# A minibinder against bacterial arsenate reductase

The target was a bacterial arsenate reductase, an enzyme that reduces arsenate to arsenite.

Target sequence: MPAPPKFYWKSTCTSCRNARKVLHERGVQVEEINYARKALDAGTIAAIVQAAGGVAKVLNTRHEVAKTQGWSEEPPDEAAFVAAAATEPNLLRRPILVRGKTVLVGYDKTNEARWAAL

Starting binder, 89 residues: SKEFIARIYRLMREFEDLIESAAGAQGDPEMREFVKEMEAKMDDLVEAIFKSEDEEARELLLRLAEEYMKEFEEKVAKFLKKKKRKRKR

Structure prediction before any mutation:
Amino acid sequence: MPAPPKFYWKSTCTSCRNARKVLHERGVQVEEINYARKALDAGTIAAIVQAAGGVAKVLNTRHEVAKTQGWSEEPPDEAAFVAAAATEPNLLRRPILVRGKTVLVGYDKTNEARWAAL
Amino acid sequence: SKEFIARIYRLMREFEDLIESAAGAQGDPEMREFVKEMEAKMDDLVEAIFKSEDEEARELLLRLAEEYMKEFEEKVAKFLKKKKRKRKR
Repeated sequence: MPAPPKFYWKSTCTSCRNARKVLHERGVQVEEINYARKALDAGTIAAIVQAAGGVAKVLNTRHEVAKTQGWSEEPPDEAAFVAAAATEPNLLRRPILVRGKTVLVGYDKTNEARWAAL
Repeated sequence: SKEFIARIYRLMREFEDLIESAAGAQGDPEMREFVKEMEAKMDDLVEAIFKSEDEEARELLLRLAEEYMKEFEEKVAKFLKKKKRKRKR
């Protein structure tokens, strides 16, 4: 049996709530994983990075650590990113949907149509 | 109501802005633990607000969230003042 799609989100995040509303309205069944209250382990973060196709796809470049380290220009390798995000999960962009080979990262005007097409 | 919805989304935006500004303070272990604790508490409160069907309960929860936000703001501001004084020494 294939695992259900996974939706990584936080309750305080507006874009997360907008994406969640679309999933609910379309009847897309997902495992909702709120990582503000229960930290993601390193293995889960690594799996997210790999599914998305690399650190650059999931890195929150607006995070102060990313800015001071210059990660927008030179992303860290996977191991370094996973270690950092395990202790500072706000380094991950949000929300993230993993549905088989489809990975949606963030919810905004540039990708609303992809969320709506699920 | 429209007023209530505007208040909760403004709180959420302000909270995310504060989390971003506190990232510079997270080199301090005590601050890092405090930020984690406040994020978990605020997330619980916001989720409870959206799940509640009782208007009185929603208002009480939002007021509690606003008080936690104030506490968090004060702690971050105090920490940033401490950091500023160290640079002047």

The target's site included a loop running from Lys10 to Cys13, with Thr14, Arg17, Asn34, Ala36 and Arg37 nearby. It extended to Asn60 through Val65 and to Thr87, Glu88, Asn90 and Arg94. The binder faced this arginine-rich surface with its first two helices, which carried acidic and hydrophobic side chains.

All structures and binding effects described here were computed, and none was measured. Mutations were always made in the binder, and the running best began as the starting sequence.

## Gln26→Asn + Asp43→Tyr

Compared with the running best, this design was predicted to be far worse. Gln26, in a loop, had hydrogen-bonded to target Glu88. Asp43, in helix 2, had hydrogen-bonded to target Ser11 and Asn34 and formed a salt bridge with Arg37. The mutant could not be placed on the target with confidence, so its contacts were unknown. A bulky, uncharged ring plausibly disrupted the aspartate's network, but the mutations were not separated.

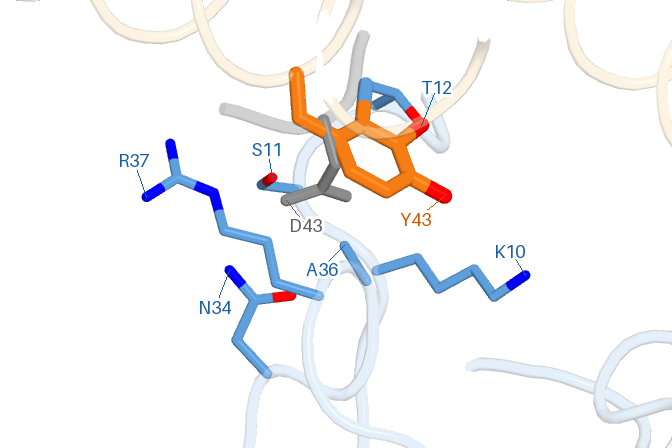
Asp43→Tyr near target Ser11, Asn34 and Arg37, with the old side chain gray, the new one orange and target residues blue. Dashes in these pictures mark polar contacts in a single prediction; the text follows the consensus of the predictions, so the two can differ.

## Ala40→Leu + Asp43→Glu

Computed against the running best, this pair came out flat for binding. Leu40 rested against target Arg37, as alanine had. Glu43 kept hydrogen bonds to target Ser11 and Asn34 and added Thr12, but gave up the Arg37 salt bridge. The longer acid apparently preserved enough of the network, and the gains may have offset the losses.

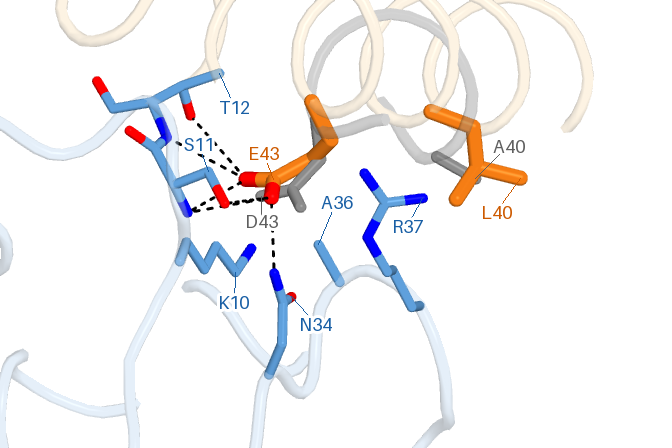
Ala40→Leu and Asp43→Glu near target Ser11, Thr12, Asn34 and Arg37.

## Gln26→Phe

Gln26→Phe left an equally good binder in the prediction. The ring lay against target Glu88 in place of the hydrogen bond, suggesting that this bond was dispensable.

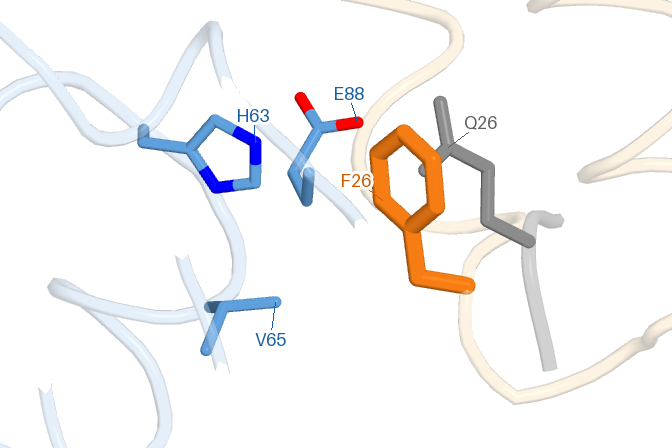
Gln26→Phe with target His63, Val65 and Glu88.

## Ala23→Val + Asp43→Glu

This change was predicted to hurt binding. Ala23, in helix 1, had nestled against target Glu64, whereas valine found no lasting partner. Glu43 again bonded to target Ser11 and Asn34 without the Arg37 salt bridge. Its earlier tolerance cast suspicion on the branched valine, although that design had also carried Leu40.

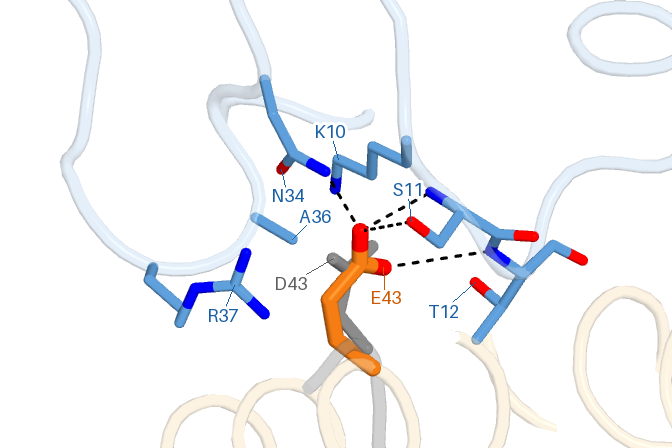
Asp43→Glu beside target Ser11, Asn34 and Arg37.

## Tyr9→Trp + Glu39→Phe

Relative to the running best, the modelled result was worse. Tyr9, in helix 1, had leaned on target Thr14, a contact tryptophan did not hold. Phe39, in helix 2, traded a salt bridge to target Lys10 and a hydrogen bond to Asn90 for packing against Lys10, Ala36 and Pro89. Binder Glu16 picked up those polar partners, but either mutation could have caused the decline.

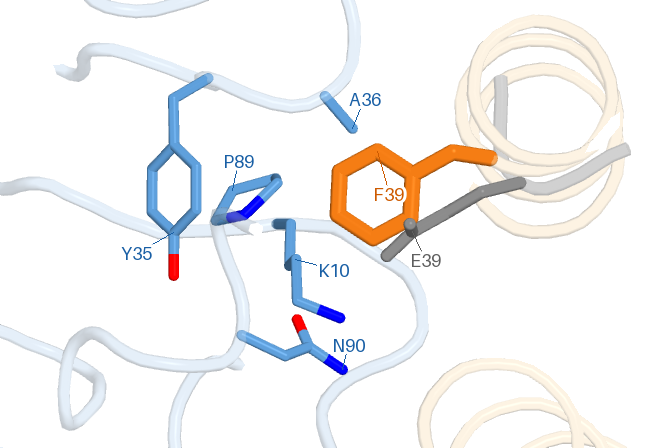
Glu39→Phe among target Lys10, Ala36, Pro89 and Asn90.

## Ala57→Glu

The computed effect of Ala57→Glu on binding was neutral. Neither residue at this helix 3 position engaged the target. Binder Gln26 lost its hydrogen bond to target Glu88, again at no evident cost.

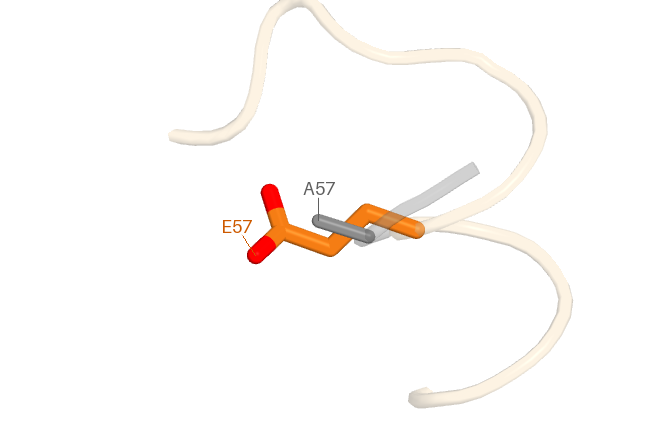
Ala57→Glu, with no target residue close enough to draw.

## Gly24→Asn + Val46→Ala

These mutations left a weaker predicted binder. Position 24, in helix 1, only grazed target Glu64 before and after. Val46, in helix 2, had covered target Ser11 and Thr12, while alanine reached only Ser11. Binder Met42 also lost target Thr12, and binder Tyr9 and Met12 lost Thr14. The smaller side chain may have loosened this patch, though Asn24 could have contributed.

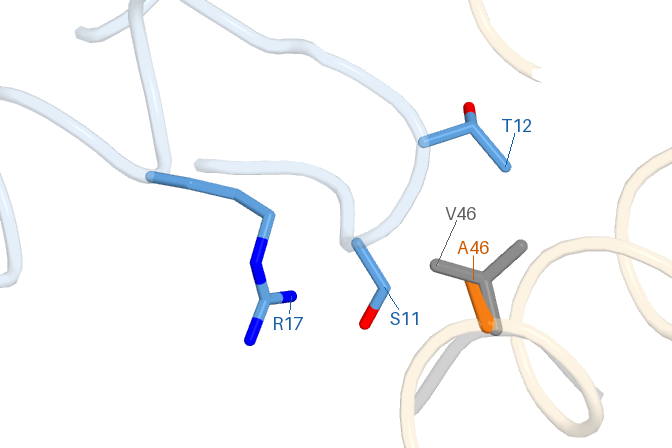
Val46→Ala with target Ser11, Thr12 and Arg17.

## Glu16→Asn

The Glu16→Asn change was expected to be neutral for binding. In helix 1, glutamate had touched target Cys13 and formed a salt bridge with Arg94. Asparagine hydrogen-bonded to Arg94 and the backbone of target Thr12, so neutral polar contacts seemed able to replace the charge.

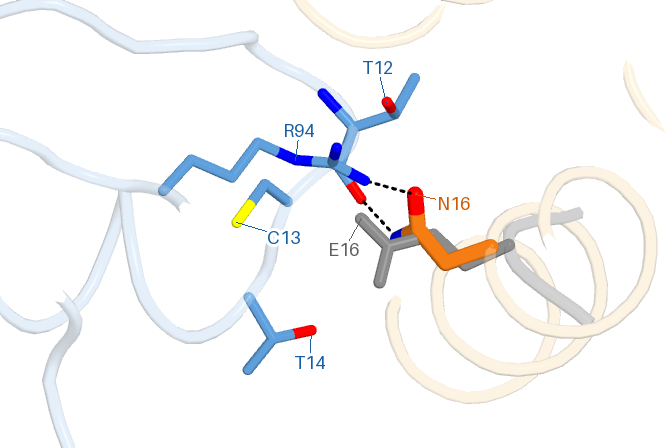
Glu16→Asn near target Thr12, Cys13 and Arg94.

## Val46→Leu

Against the running best, Val46→Leu was predicted to be worse. Like alanine, leucine kept target Ser11 but lost Thr12. With both a smaller and a larger residue missing that contact, valine's compact, branched shape appeared to matter more than hydrophobic bulk.

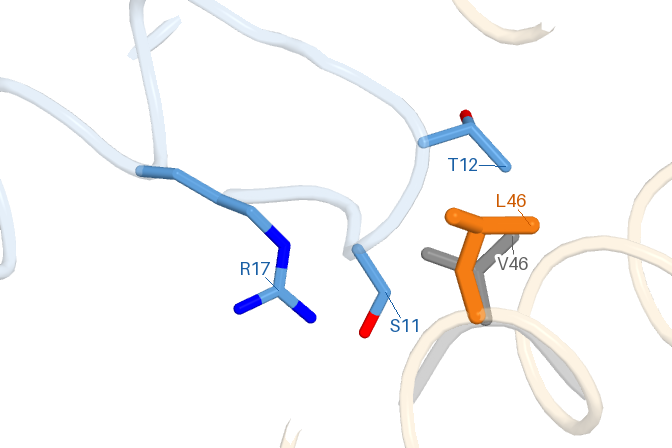
Val46→Leu with target Ser11, Thr12 and Arg17.

## Gly24→Ala

Computed against the running best, Gly24→Ala was flat for binding. The added methyl group still only brushed target Glu64, consistent with a position at the rim of the interface.

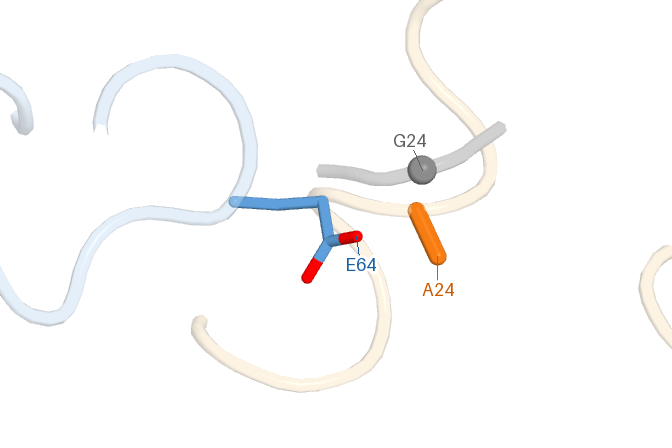
Gly24→Ala beside target Glu64.

## Asp43→Leu + Phe50→Asp

This pair left a far weaker binder in the model. Leu43 lay against target Thr12, Ala36 and Arg37, but had none of the aspartate's hydrogen bonds or charge. Further along helix 2, Asp50 replaced aromatic packing on target Arg17 with a salt bridge. Binder Phe15 and Met42 both lost target Thr12. As with Tyr43, removing the acid accompanied a large drop, although Asp50 may have shared responsibility.

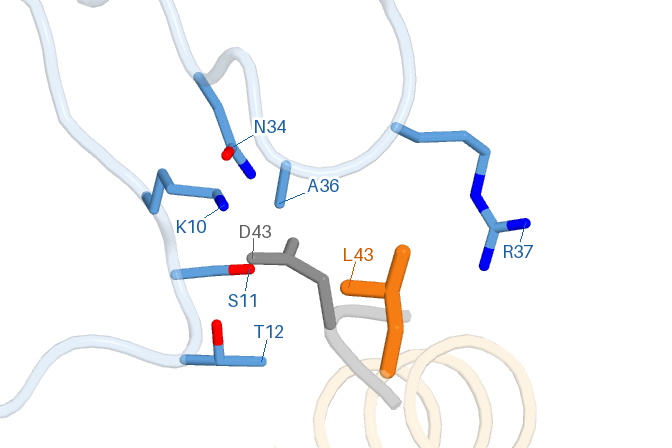
Asp43→Leu near target Ser11, Thr12, Ala36 and Arg37.

## Ala22→Gln + Lys81→Ala

This change was predicted to help binding, and the design became the running best. Neither position 22 in helix 1 nor position 81 in helix 3 held a target contact before or after. Elsewhere, binder Glu16 gained a salt bridge to target Lys10 and a hydrogen bond to Thr12. Those bonds had also appeared in a weaker design, so the contacts did not explain the gain, and neither mutation could be credited alone.

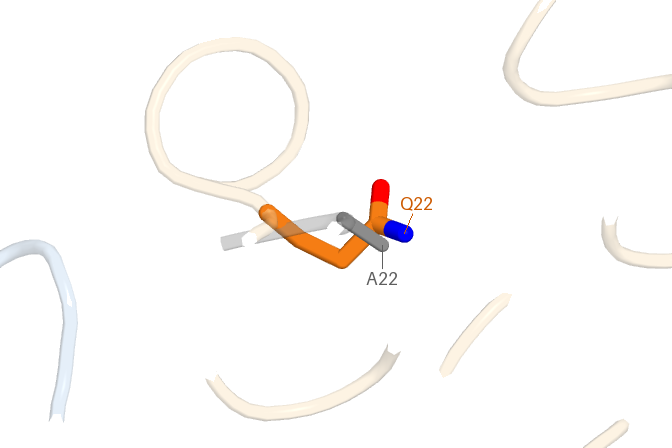
Ala22→Gln, with no target residue near enough to be shown.

## Glu20→Asp

Compared with the new running best, Glu20→Asp was predicted to be equivalent. The shorter acid in helix 1 kept its hydrogen bond to target Asn60, backbone bond to Glu64 and salt bridge to Arg94. It lost the salt bridge to target Arg62, which seemed expendable.

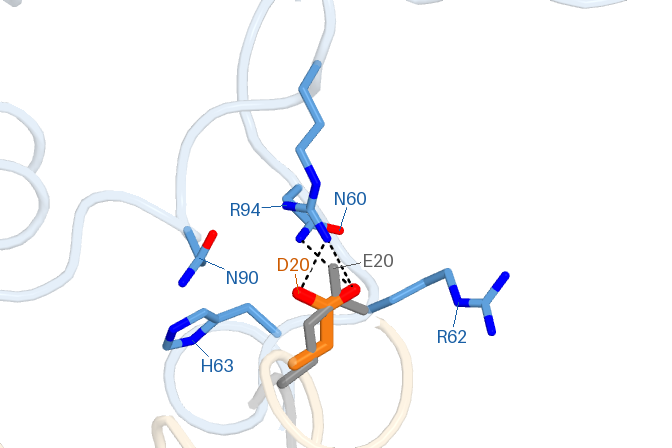
Glu20→Asp with target Asn60, Arg62 and Arg94.

## Ser21→Gly

The computed outcome of Ser21→Gly was positive for binding, and it joined Gln22 and Ala81 in the running best. Both serine and glycine only skimmed target Glu64. Packing against that residue shifted from binder Ala23 to Ala25, binder Arg32 gained a hydrogen bond to the backbone of target Thr87, and binder Asp44 packed against target Arg37. Glycine's flexibility may have let the end of helix 1 settle differently.

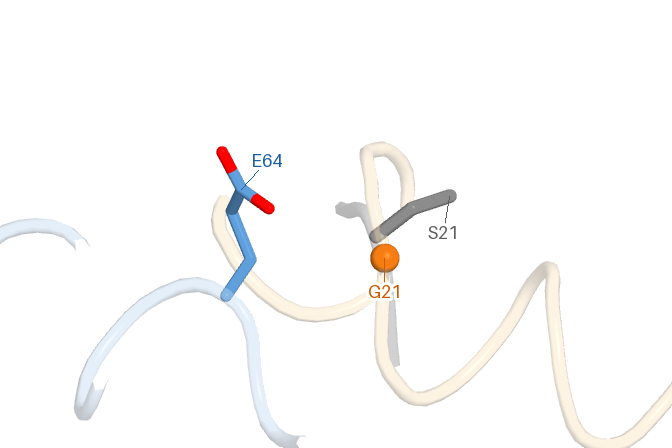
Ser21→Gly beside target Glu64.

## Asp44→Glu

Asp44→Glu left predicted binding about as strong as before. The longer acid in helix 2 lost its salt bridge and most of its contact with target Arg37. Binder Glu47 switched from target Arg17 to Arg37, perhaps compensating.

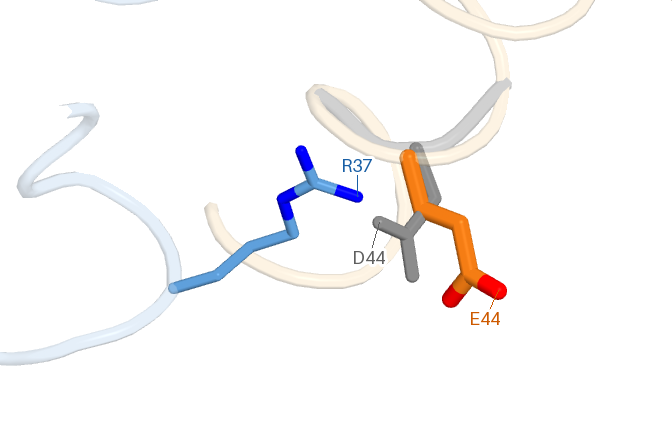
Asp44→Glu beside target Arg37.

## Ile19→Leu

The Ile19→Leu change was modelled as neutral for binding. Both isomers packed from helix 1 against target Asn90, suggesting that branching mattered little here.

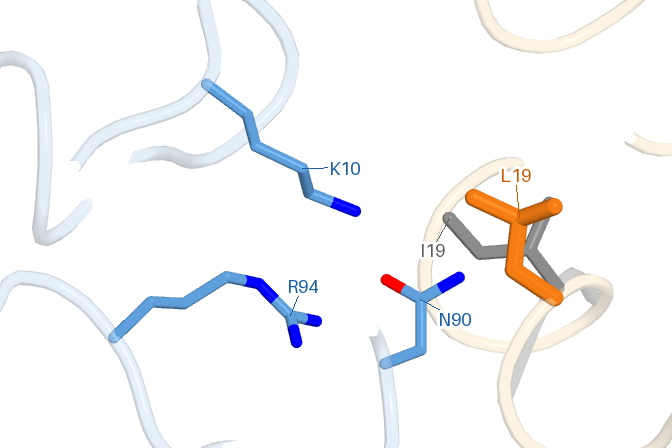
Ile19→Leu with target Lys10, Asn90 and Arg94.

## Glu20→Asp + Gln26→Val

Set against the running best, this design was computed to be equivalent. Asp20 retained its bonds to target Asn60, Glu64 and Arg94, losing His63 packing but gaining an Arg62 salt bridge. Position 26 made no lasting target contact as either residue. Binder Glu39 came near the like-charged target Glu88 without an evident net penalty.

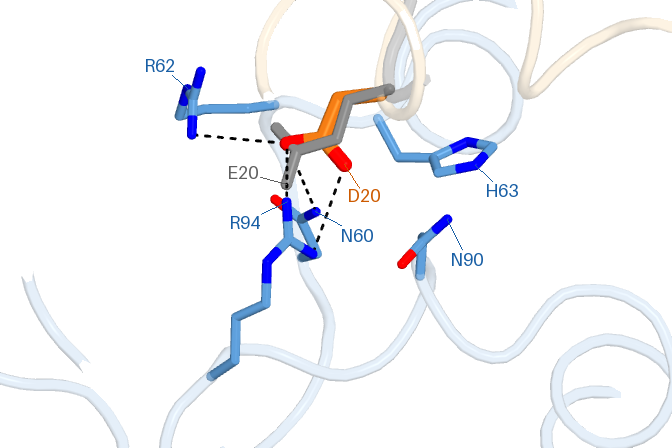
Glu20→Asp with target Asn60, Arg62, His63 and Arg94.

## Ser21→Gly + Ala22→Gln + Lys81→Ala

The best design overall carried these three mutations. It was predicted to bind better than the starting sequence, with a confidently modelled interface.

Final sequence: SKEFIARIYRLMREFEDLIEGQAGAQGDPEMREFVKEMEAKMDDLVEAIFKSEDEEARELLLRLAEEYMKEFEEKVAKFLAKKKRKRKR

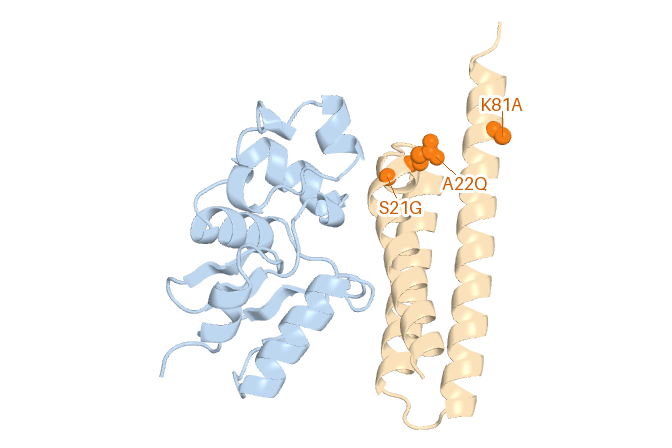
The final complex, with the target pale blue, the binder pale orange and side chains that differ from the start as orange spheres.

## What this target wants from a binder

The predictions favored an acid at binder position 43, facing target Ser11, Asn34 and Arg37, and valine at 46, against Ser11 and Thr12. The best design surrounded these with hydrophobic packing: binder Met12, Phe15 and Met42 on target Thr12, binder Tyr9 on target Thr14, and binder Phe50 on target Arg17. It also kept binder Glu39 paired with target Lys10, though none of these supporting residues was tested alone.

Other positions allowed more choice. The models accepted Glu or Asn at binder position 16 and either acid at 20, both facing target Arg94, as well as either acid at 44 and Ile or Leu at 19. Position 26 tolerated hydrophobic residues. The predicted gains came from outside the main contacts, with Gly21 and the Gln22 and Ala81 pair.

The predictions argued against leucine at 46 and, on evidence from paired mutations, against alanine there and tyrosine or leucine at 43. Trp9, Val23, Asn24, Asn26, Phe39 and Asp50 also appeared only in poorer designs, but their individual effects remained unresolved.